Scientist: The target is holo-[acyl-carrier-protein] synthase from Clostridia: MLIGADILDLERIKIIERKKSILCRLFTPLELESTVKLNYREKIITLGSMLAAKEAVAKALGTGFTDTIGTQDIQIIINENGERKIEFLNTAKSFADELGVTEAHLTIDTENKLVVALVALERGFFI

The starting antibody Fv is: VH: QVQLQQSGPDVVRPGVSVKISCKGSGYTFIEYAVHWVKQSHAKSLEWIGVILPSVDVTKYNQKFKGKAAITVDKSSSTAYLELARLTSEDSAIYYCASSENNSPMDYWGQGTSVTVSS VL: DIVLTQSPATLSVTPGDSVSLSCRASQTVEDRLHWYQQKSHESPRLLIKYATELESGIPSRFSGSGSGTDFTLSINSVETEDFGMYFCQQNELYPYTFGAGTKLELK

Predicted structure:
Amino acid sequence: MLIGADILDLERIKIIERKKSILCRLFTPLELESTVKLNYREKIITLGSMLAAKEAVAKALGTGFTDTIGTQDIQIIINENGERKIEFLNTAKSFADELGVTEAHLTIDTENKLVVALVALERGFFI
Amino acid sequence: QVQLQQSGPDVVRPGVSVKISCKGSGYTFIEYAVHWVKQSHAKSLEWIGVILPSVDVTKYNQKFKGKAAITVDKSSSTAYLELARLTSEDSAIYYCASSENNSPMDYWGQGTSVTVSS
Amino acid sequence: DIVLTQSPATLSVTPGDSVSLSCRASQTVEDRLHWYQQKSHESPRLLIKYATELESGIPSRFSGSGSGTDFTLSINSVETEDFGMYFCQQNELYPYTFGAGTKLELK
């Protein structure tokens, strides 16, 4: 079991959201598309949840963000019903496979202006 | 120069529909949201809804669902507001306005007067 | 819906006076509060965005302050061209809403 957590201030997301170049660097096109129809409050919470989750995943992998595994390589899917899933892309997928990751669990909670993300990665090759 | 040019005034009978146009020029039309706003005589401004042409997404004020329909023709850079089954309460000036998504409305059309007479 | 309450409804002044217009939100809109000017027979014009940011081309005698629920538009040394209606508007939550406006008029 690999575990990561992150706490993120939503005020940081408001700054990022106003700068399209930074926004496009931190989030995948699919993640950004998922926010288009949201009101501003929901958009900020959603972007913050995604970024906190990405950071928590990077911690659970033991790498953080590096030249080889960046924010574009960890995609967070938040469906209309609020279901949240981690998708490993590119180099992150290869690394997660090498670690034997079989299941990824994500819990996100928002309190006041903070987002907390908890990630647990199950591994199947220890047996 | 950014411009939003609206169609001319309409005087119509109750129960009829009208369609107001808003043609954008001087900017990349598809990249900006188009809002519709109602201004009644003695009342403040009411937001009707918004269309995002690049992704064909529309959001309505619940008050105007079933009354208003917002559409866009990307090839002519024109947004439309259709108002159905008009009553005297629909007599107002209707504005289109543009913005970046989730941004304040920084360009406005000249307004279109709709008068419903019995 | 978020209700925006503007006060006063009418403000009668002489050119050269400095004035403040109030907008109060029924719940927090953080800094997502914007101010528009509407002169007689004209479309609204954006003056202040995000509570405090002056829109390009707007004279520096206009300024905005506040956050959360209480907001103020200030005009330092009113000019004759400033008479008209002033509306606040929020875009924190759908539906977007406007205040009923404050009329600024010659005394």

Where do they meet?

Colleague: On a patch of target helices and a loop. I number each chain sequentially and mark antibody residues HC for heavy chain or LC for light chain; unmarked residues are the target's. The HC loops gather around V36, K37 and Y40, while the LC covers N39 to R41 and pairs acidic side chains with K14, R18 and R41. All structures and binding effects here are computed predictions, not laboratory measurements.

Scientist: What does LC R32W do in CDR-L1?

Colleague: It ranks far lower than the start, which remains the current lead. LC R32 rests against Y40, whereas the tryptophan variant has no reliable pose. The bulky ring may fit poorly where a flexible, charged side chain sits.

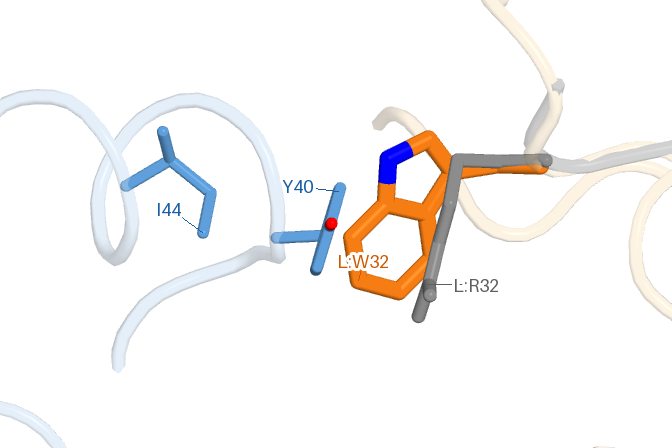
LC R32W overlaid on the earlier pose near Y40 and I44, with the old side chain gray, the new one orange and target residues blue. These views use one predicted model apiece and draw its polar contacts as dashes; some don't hold up in repeat predictions, and the text doesn't count them.

Scientist: And HC V55Y, in CDR-H2?

Colleague: It is predicted to bind far better and becomes the current lead. Valine only grazes V36, while tyrosine lies against both E33 and V36, and HC N102 gains a hydrogen bond to K43. The larger side chain probably covers helix surface that valine cannot reach.

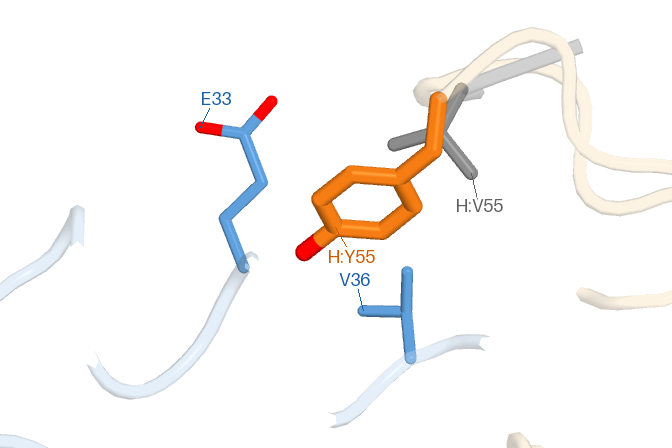
HC V55Y beside target E33 and V36.

Scientist: What about HC V57T with HC T58I, in the same loop?

Colleague: The pair ranks lower than the current lead. HC 57 touches V36 and K37 either way, and HC 58 has no stable contact before or after. LC R32 even gains a hydrogen bond to Y40, so the contacts don't explain the drop.

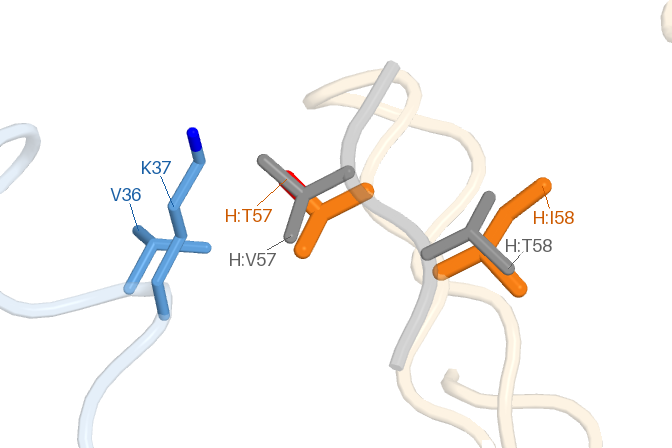
HC V57T and HC T58I with target V36 and K37.

Scientist: How does LC E92D fare in CDR-L3?

Colleague: Predicted binding is far worse. In the current lead, the glutamate lies along R41, forms a salt bridge with it, and makes a backbone-to-backbone hydrogen bond with Y40. Aspartate, one carbon shorter, keeps only the salt bridge, and the bond from HC N102 to K43 also goes. Charge alone seems insufficient here.

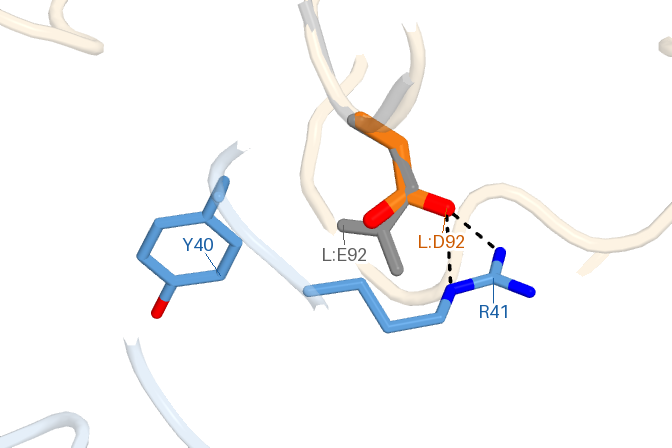
LC E92D beside target Y40 and R41.

Scientist: Suppose CDR-L1 takes LC T28V and LC R32Y together.

Colleague: That variant ranks far lower. The current lead has the LC T28 backbone bonded to R41 and LC R32 against Y40, but the variant cannot be placed with confidence. It echoes the earlier aromatic at LC 32, though either mutation could be responsible.

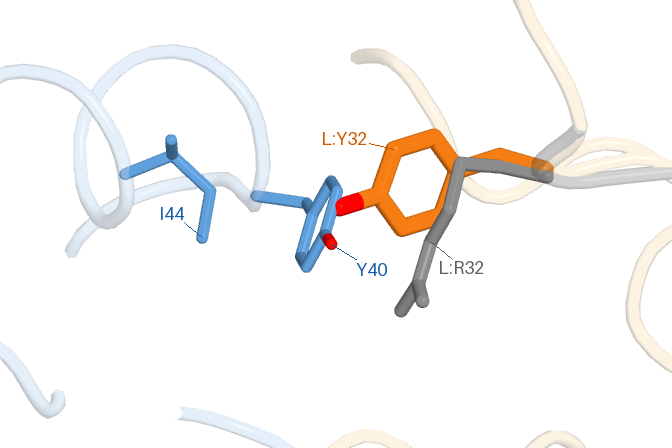
LC R32Y overlaid on the earlier pose near target Y40 and I44.

Scientist: What happens with LC E92M?

Colleague: It ranks about level, so the current lead stays. Methionine keeps the backbone bond to Y40 and leans on that residue, giving up the contacts with R41. LC T28 and LC L93 also let go of R41. In exchange, LC D31 pairs with R18, LC R32 pairs with E17, the HC E31 backbone bonds to K20, and LC E30 is no longer near the like-charged E11. Gains and losses plausibly cancel.

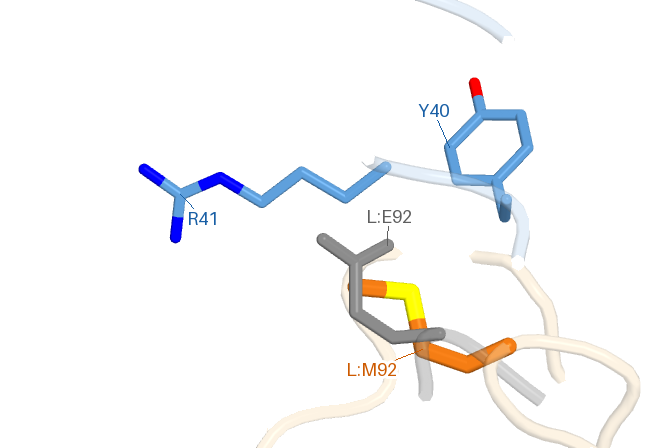
LC E92M beside target Y40 and R41.

Scientist: And LC Y94F, further along CDR-L3?

Colleague: Predicted binding is essentially unchanged, and the mutation is not kept. Both rings sit against L38 and N39 in the target loop, suggesting the hydroxyl adds little in this design.

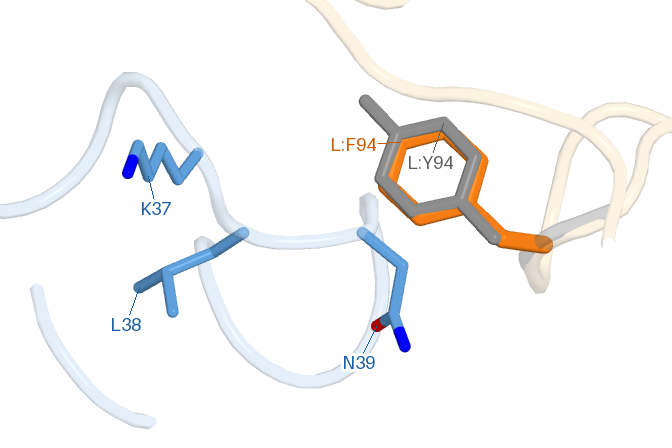
LC Y94F with target K37, L38 and N39.

Scientist: What if HC Y55F comes with LC Y94M?

Colleague: This is predicted to bind far worse. HC Y55 covers E33 and V36, and LC Y94 covers L38 and N39, but the variant gives no dependable pose to compare. The cost could come from losing the first residue's hydroxyl, the second's ring, or both.

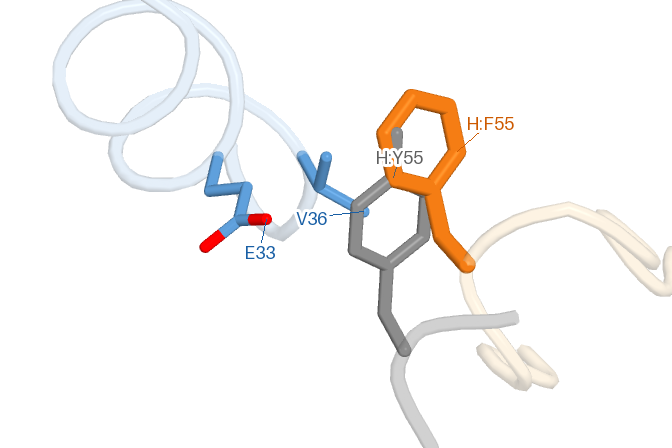
HC Y55F with target E33 and V36.

Scientist: How about HC Y32W in CDR-H1, combined with HC V57T and LC E92M?

Colleague: The trio ranks higher and becomes the current lead. Neither aromatic at HC 32 holds a steady contact, and HC T57 touches V36 and K37 as valine does. LC M92 loses the salt bridge but keeps the Y40 backbone bond and lies against both Y40 and R41.

Elsewhere, HC E31 and HC N101 reach K20, and LC E30 leaves E11 and pairs with R41, while LC T28 and LC L93 lose R41. This rearrangement may underlie the gain, but no single mutation can take the credit.

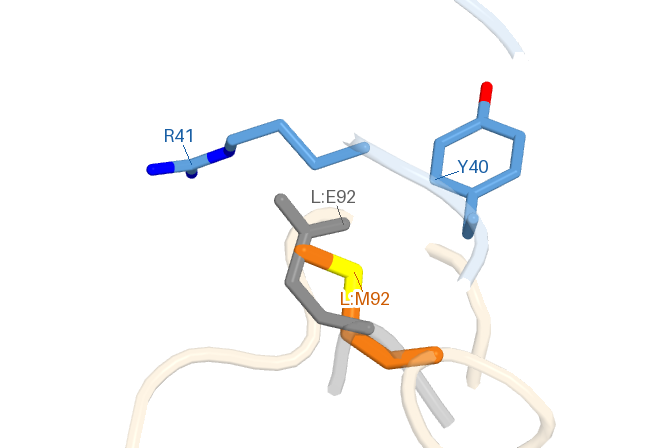
LC E92M with target Y40 and R41.

Scientist: What comes of HC T58I plus HC N102H in CDR-H3?

Colleague: They rank lower than the current lead. HC 58 only brushes K37 either way. HC N102 skims E17 and K43, whereas histidine hydrogen-bonds to both and also touches L23. HC Y55 gains P29, and HC N101 loses K20. These mostly richer contacts don't account for the decline.

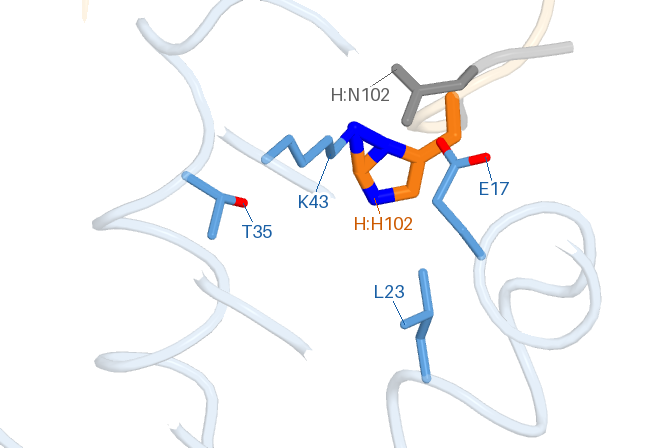
HC N102H among target E17, L23, T35 and K43.

Scientist: And HC E31D, in CDR-H1?

Colleague: The ranking holds about steady, and the current lead stays. Both residues bond to K20 through their backbone, which probably makes side-chain length unimportant.

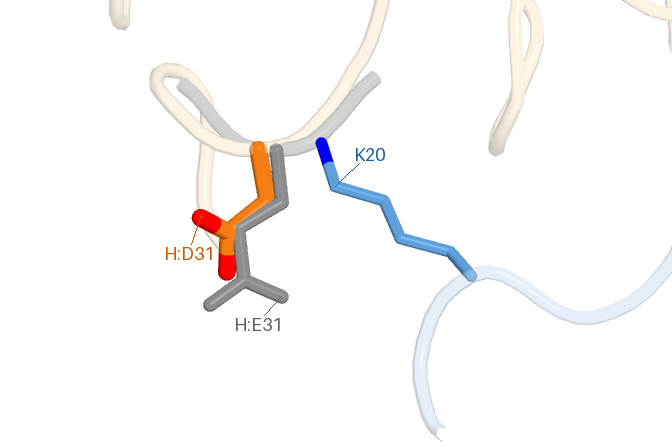
HC E31D beside target K20.

Scientist: What about HC L52Y in CDR-H2 with HC N102V?

Colleague: This variant is predicted to bind better and takes over as the current lead. Tyrosine rests on V36, as leucine does, and valine settles against E17, which asparagine hardly reaches. A small nonpolar group may suit the carbon stretch of that glutamate, though the two mutations' effects cannot be separated.

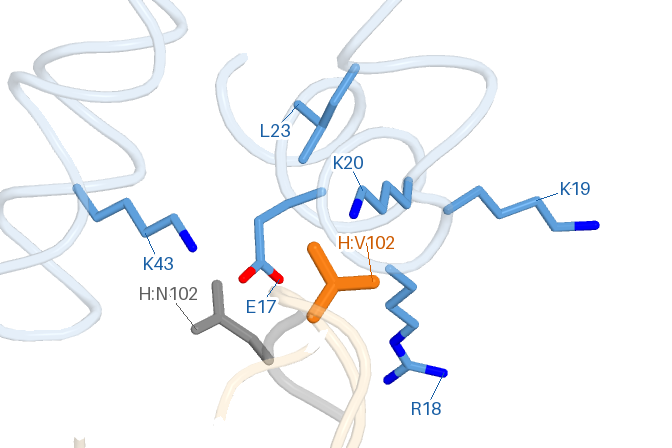
HC N102V with target E17, R18, K19, K20, L23 and K43.

Scientist: Take HC E31K, LC E30D and LC M92V together.

Colleague: Together they rank lower. HC K31 keeps the backbone bond to K20, and LC D30 keeps the K14 salt bridge while adding one to R41. LC V92 retains its Y40 contacts but not methionine's contact with R41. The LC T28 backbone regains R41, and LC Y94 loses K37. Shorter reach at LC 92 might contribute, as might a lysine near the positive K20.

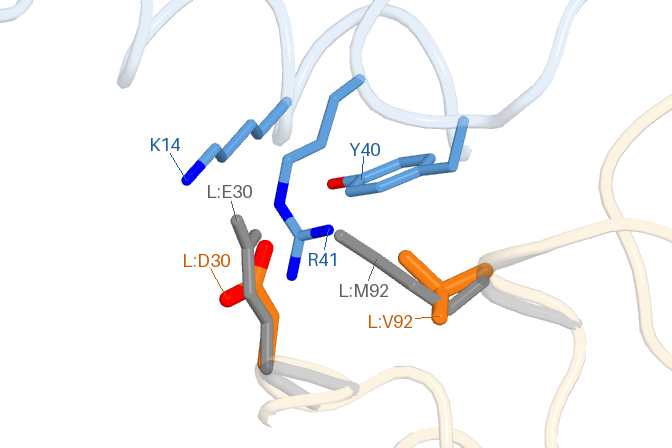
LC M92V and LC E30D with target K14, Y40 and R41.

Scientist: How do HC N101P and HC V102H do in CDR-H3?

Colleague: The prediction is for worse binding. HC 101 trades a faint touch on K20 for one on K43. Histidine leaves valine's spot on E17, bonds to the backbone of T35 and V36, and presses against V36 and K43. HC E31 loses its bond to K20. Proline may constrain the loop, or histidine may be too large to sit comfortably.

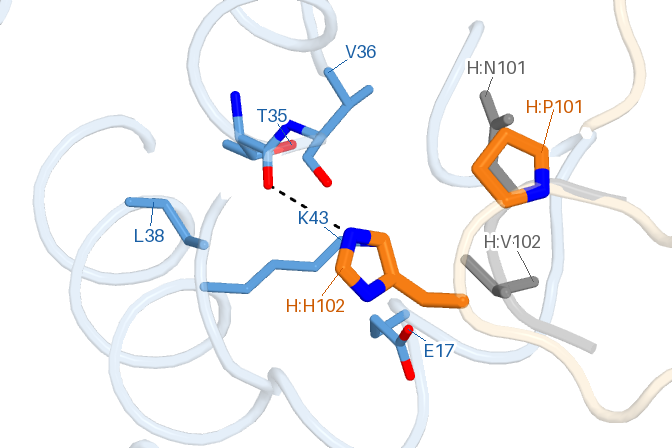
HC V102H and HC N101P near target E17, T35, V36 and K43, with the old binder overlaid on the new pose.

Scientist: What does HC T58I do alone?

Colleague: It ranks about the same and is not carried forward. Either side chain merely grazes K37. That hints that its partner mutations caused the earlier drops, although the surrounding sequence now differs.

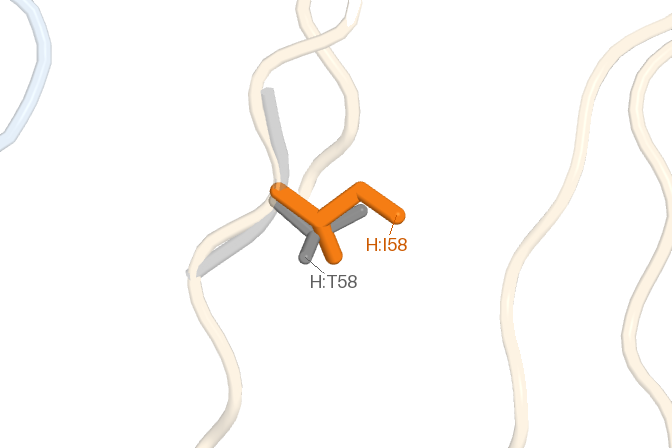
HC T58I, with no target residue near enough to draw.

Scientist: And HC N101Y with LC Y50F in CDR-L2 and LC Y94Q?

Colleague: That combination ranks far lower. HC 101 goes from skimming K20 to touching L23, V36 and K43 and bonding to T35. LC 50 stays against R18. In the current lead, LC Y94 spans K37, L38 and N39 and bonds to the V36 backbone; glutamine keeps only the bond from its own backbone to N39. Losing that ring is a plausible cause, but it is not isolated.

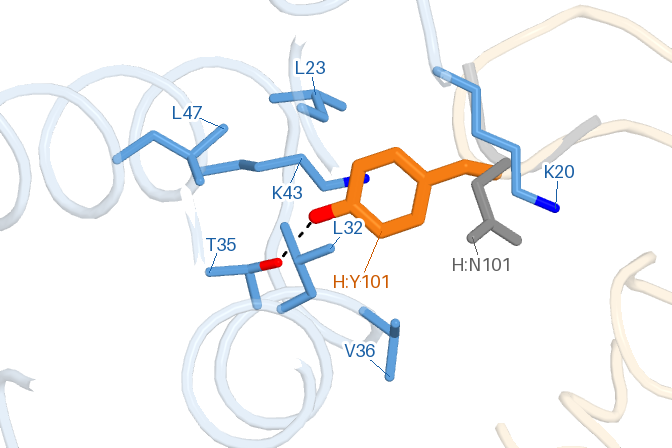
HC N101Y among target residues including K20, L23, T35, V36 and K43.

Scientist: What about LC E30L, LC R32F and LC Y94F?

Colleague: They are predicted to bind far worse, and no trustworthy pose emerges. The mutations remove the charges that pair LC E30 with K14 and LC R32 with E17, along with the LC Y94 hydroxyl. Since LC Y94F alone is neutral in an earlier design, I suspect the CDR-L1 changes.

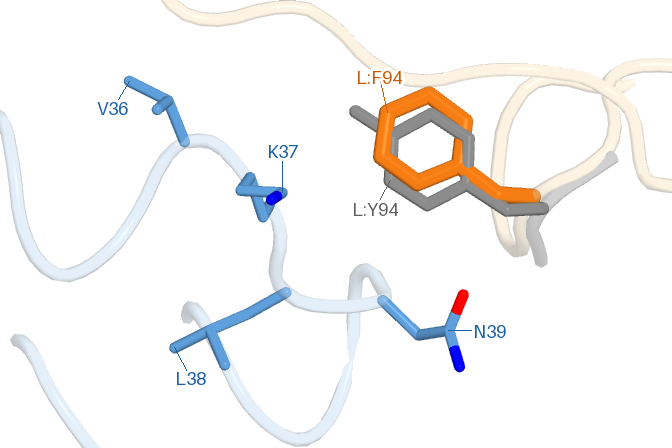
LC Y94F overlaid on the earlier pose near target V36, K37, L38 and N39.

Scientist: Which design ranks highest overall?

Colleague: The one carrying HC Y32W, HC L52Y, HC V55Y, HC V57T, HC N102V and LC E92M. It ranks far higher than the start, with a confidently predicted interface: VH: QVQLQQSGPDVVRPGVSVKISCKGSGYTFIEWAVHWVKQSHAKSLEWIGVIYPSYDTTKYNQKFKGKAAITVDKSSSTAYLELARLTSEDSAIYYCASSENVSPMDYWGQGTSVTVSS VL: DIVLTQSPATLSVTPGDSVSLSCRASQTVEDRLHWYQQKSHESPRLLIKYATELESGIPSRFSGSGSGTDFTLSINSVETEDFGMYFCQQNMLYPYTFGAGTKLELK

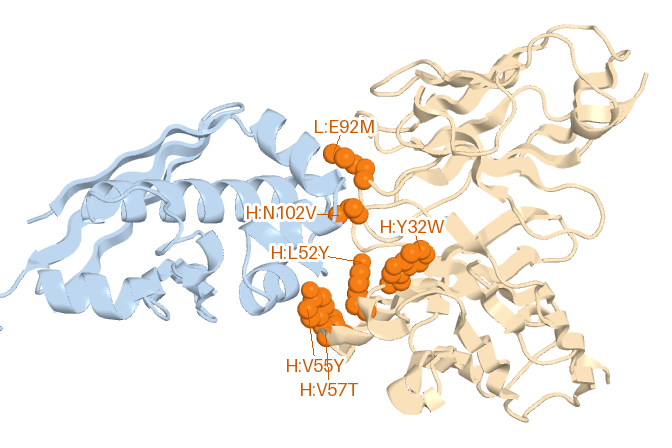
The whole final complex, with the target pale blue, the binder pale orange and side chains that differ from the start as orange spheres.

Scientist: So what does this target want from a binder?

Colleague: The predictions favor close packing from E33 through R41. Tyrosine at HC 55, over E33 and V36, is the clearest single gain, and HC Y52 and HC T57 join it around V36. An aromatic ring at LC 94 suits the target loop. At LC 92, a long side chain, methionine or glutamate, is favored, with the backbone bond to Y40 intact.

The preferred design also matches charges, with LC E30 facing K14, LC D31 and LC E53 facing R18, and LC R32 facing E17. It places a small valine at HC 102, though that evidence comes from a paired change.

The predictions argue against aromatics at LC 32 and aspartate at LC 92. Less certainly, because the mutations come in groups, they disfavor histidine at HC 102 and losing the ring at LC 94. Extra hydrogen bonds from CDR-H3 do not by themselves mean better predicted binding.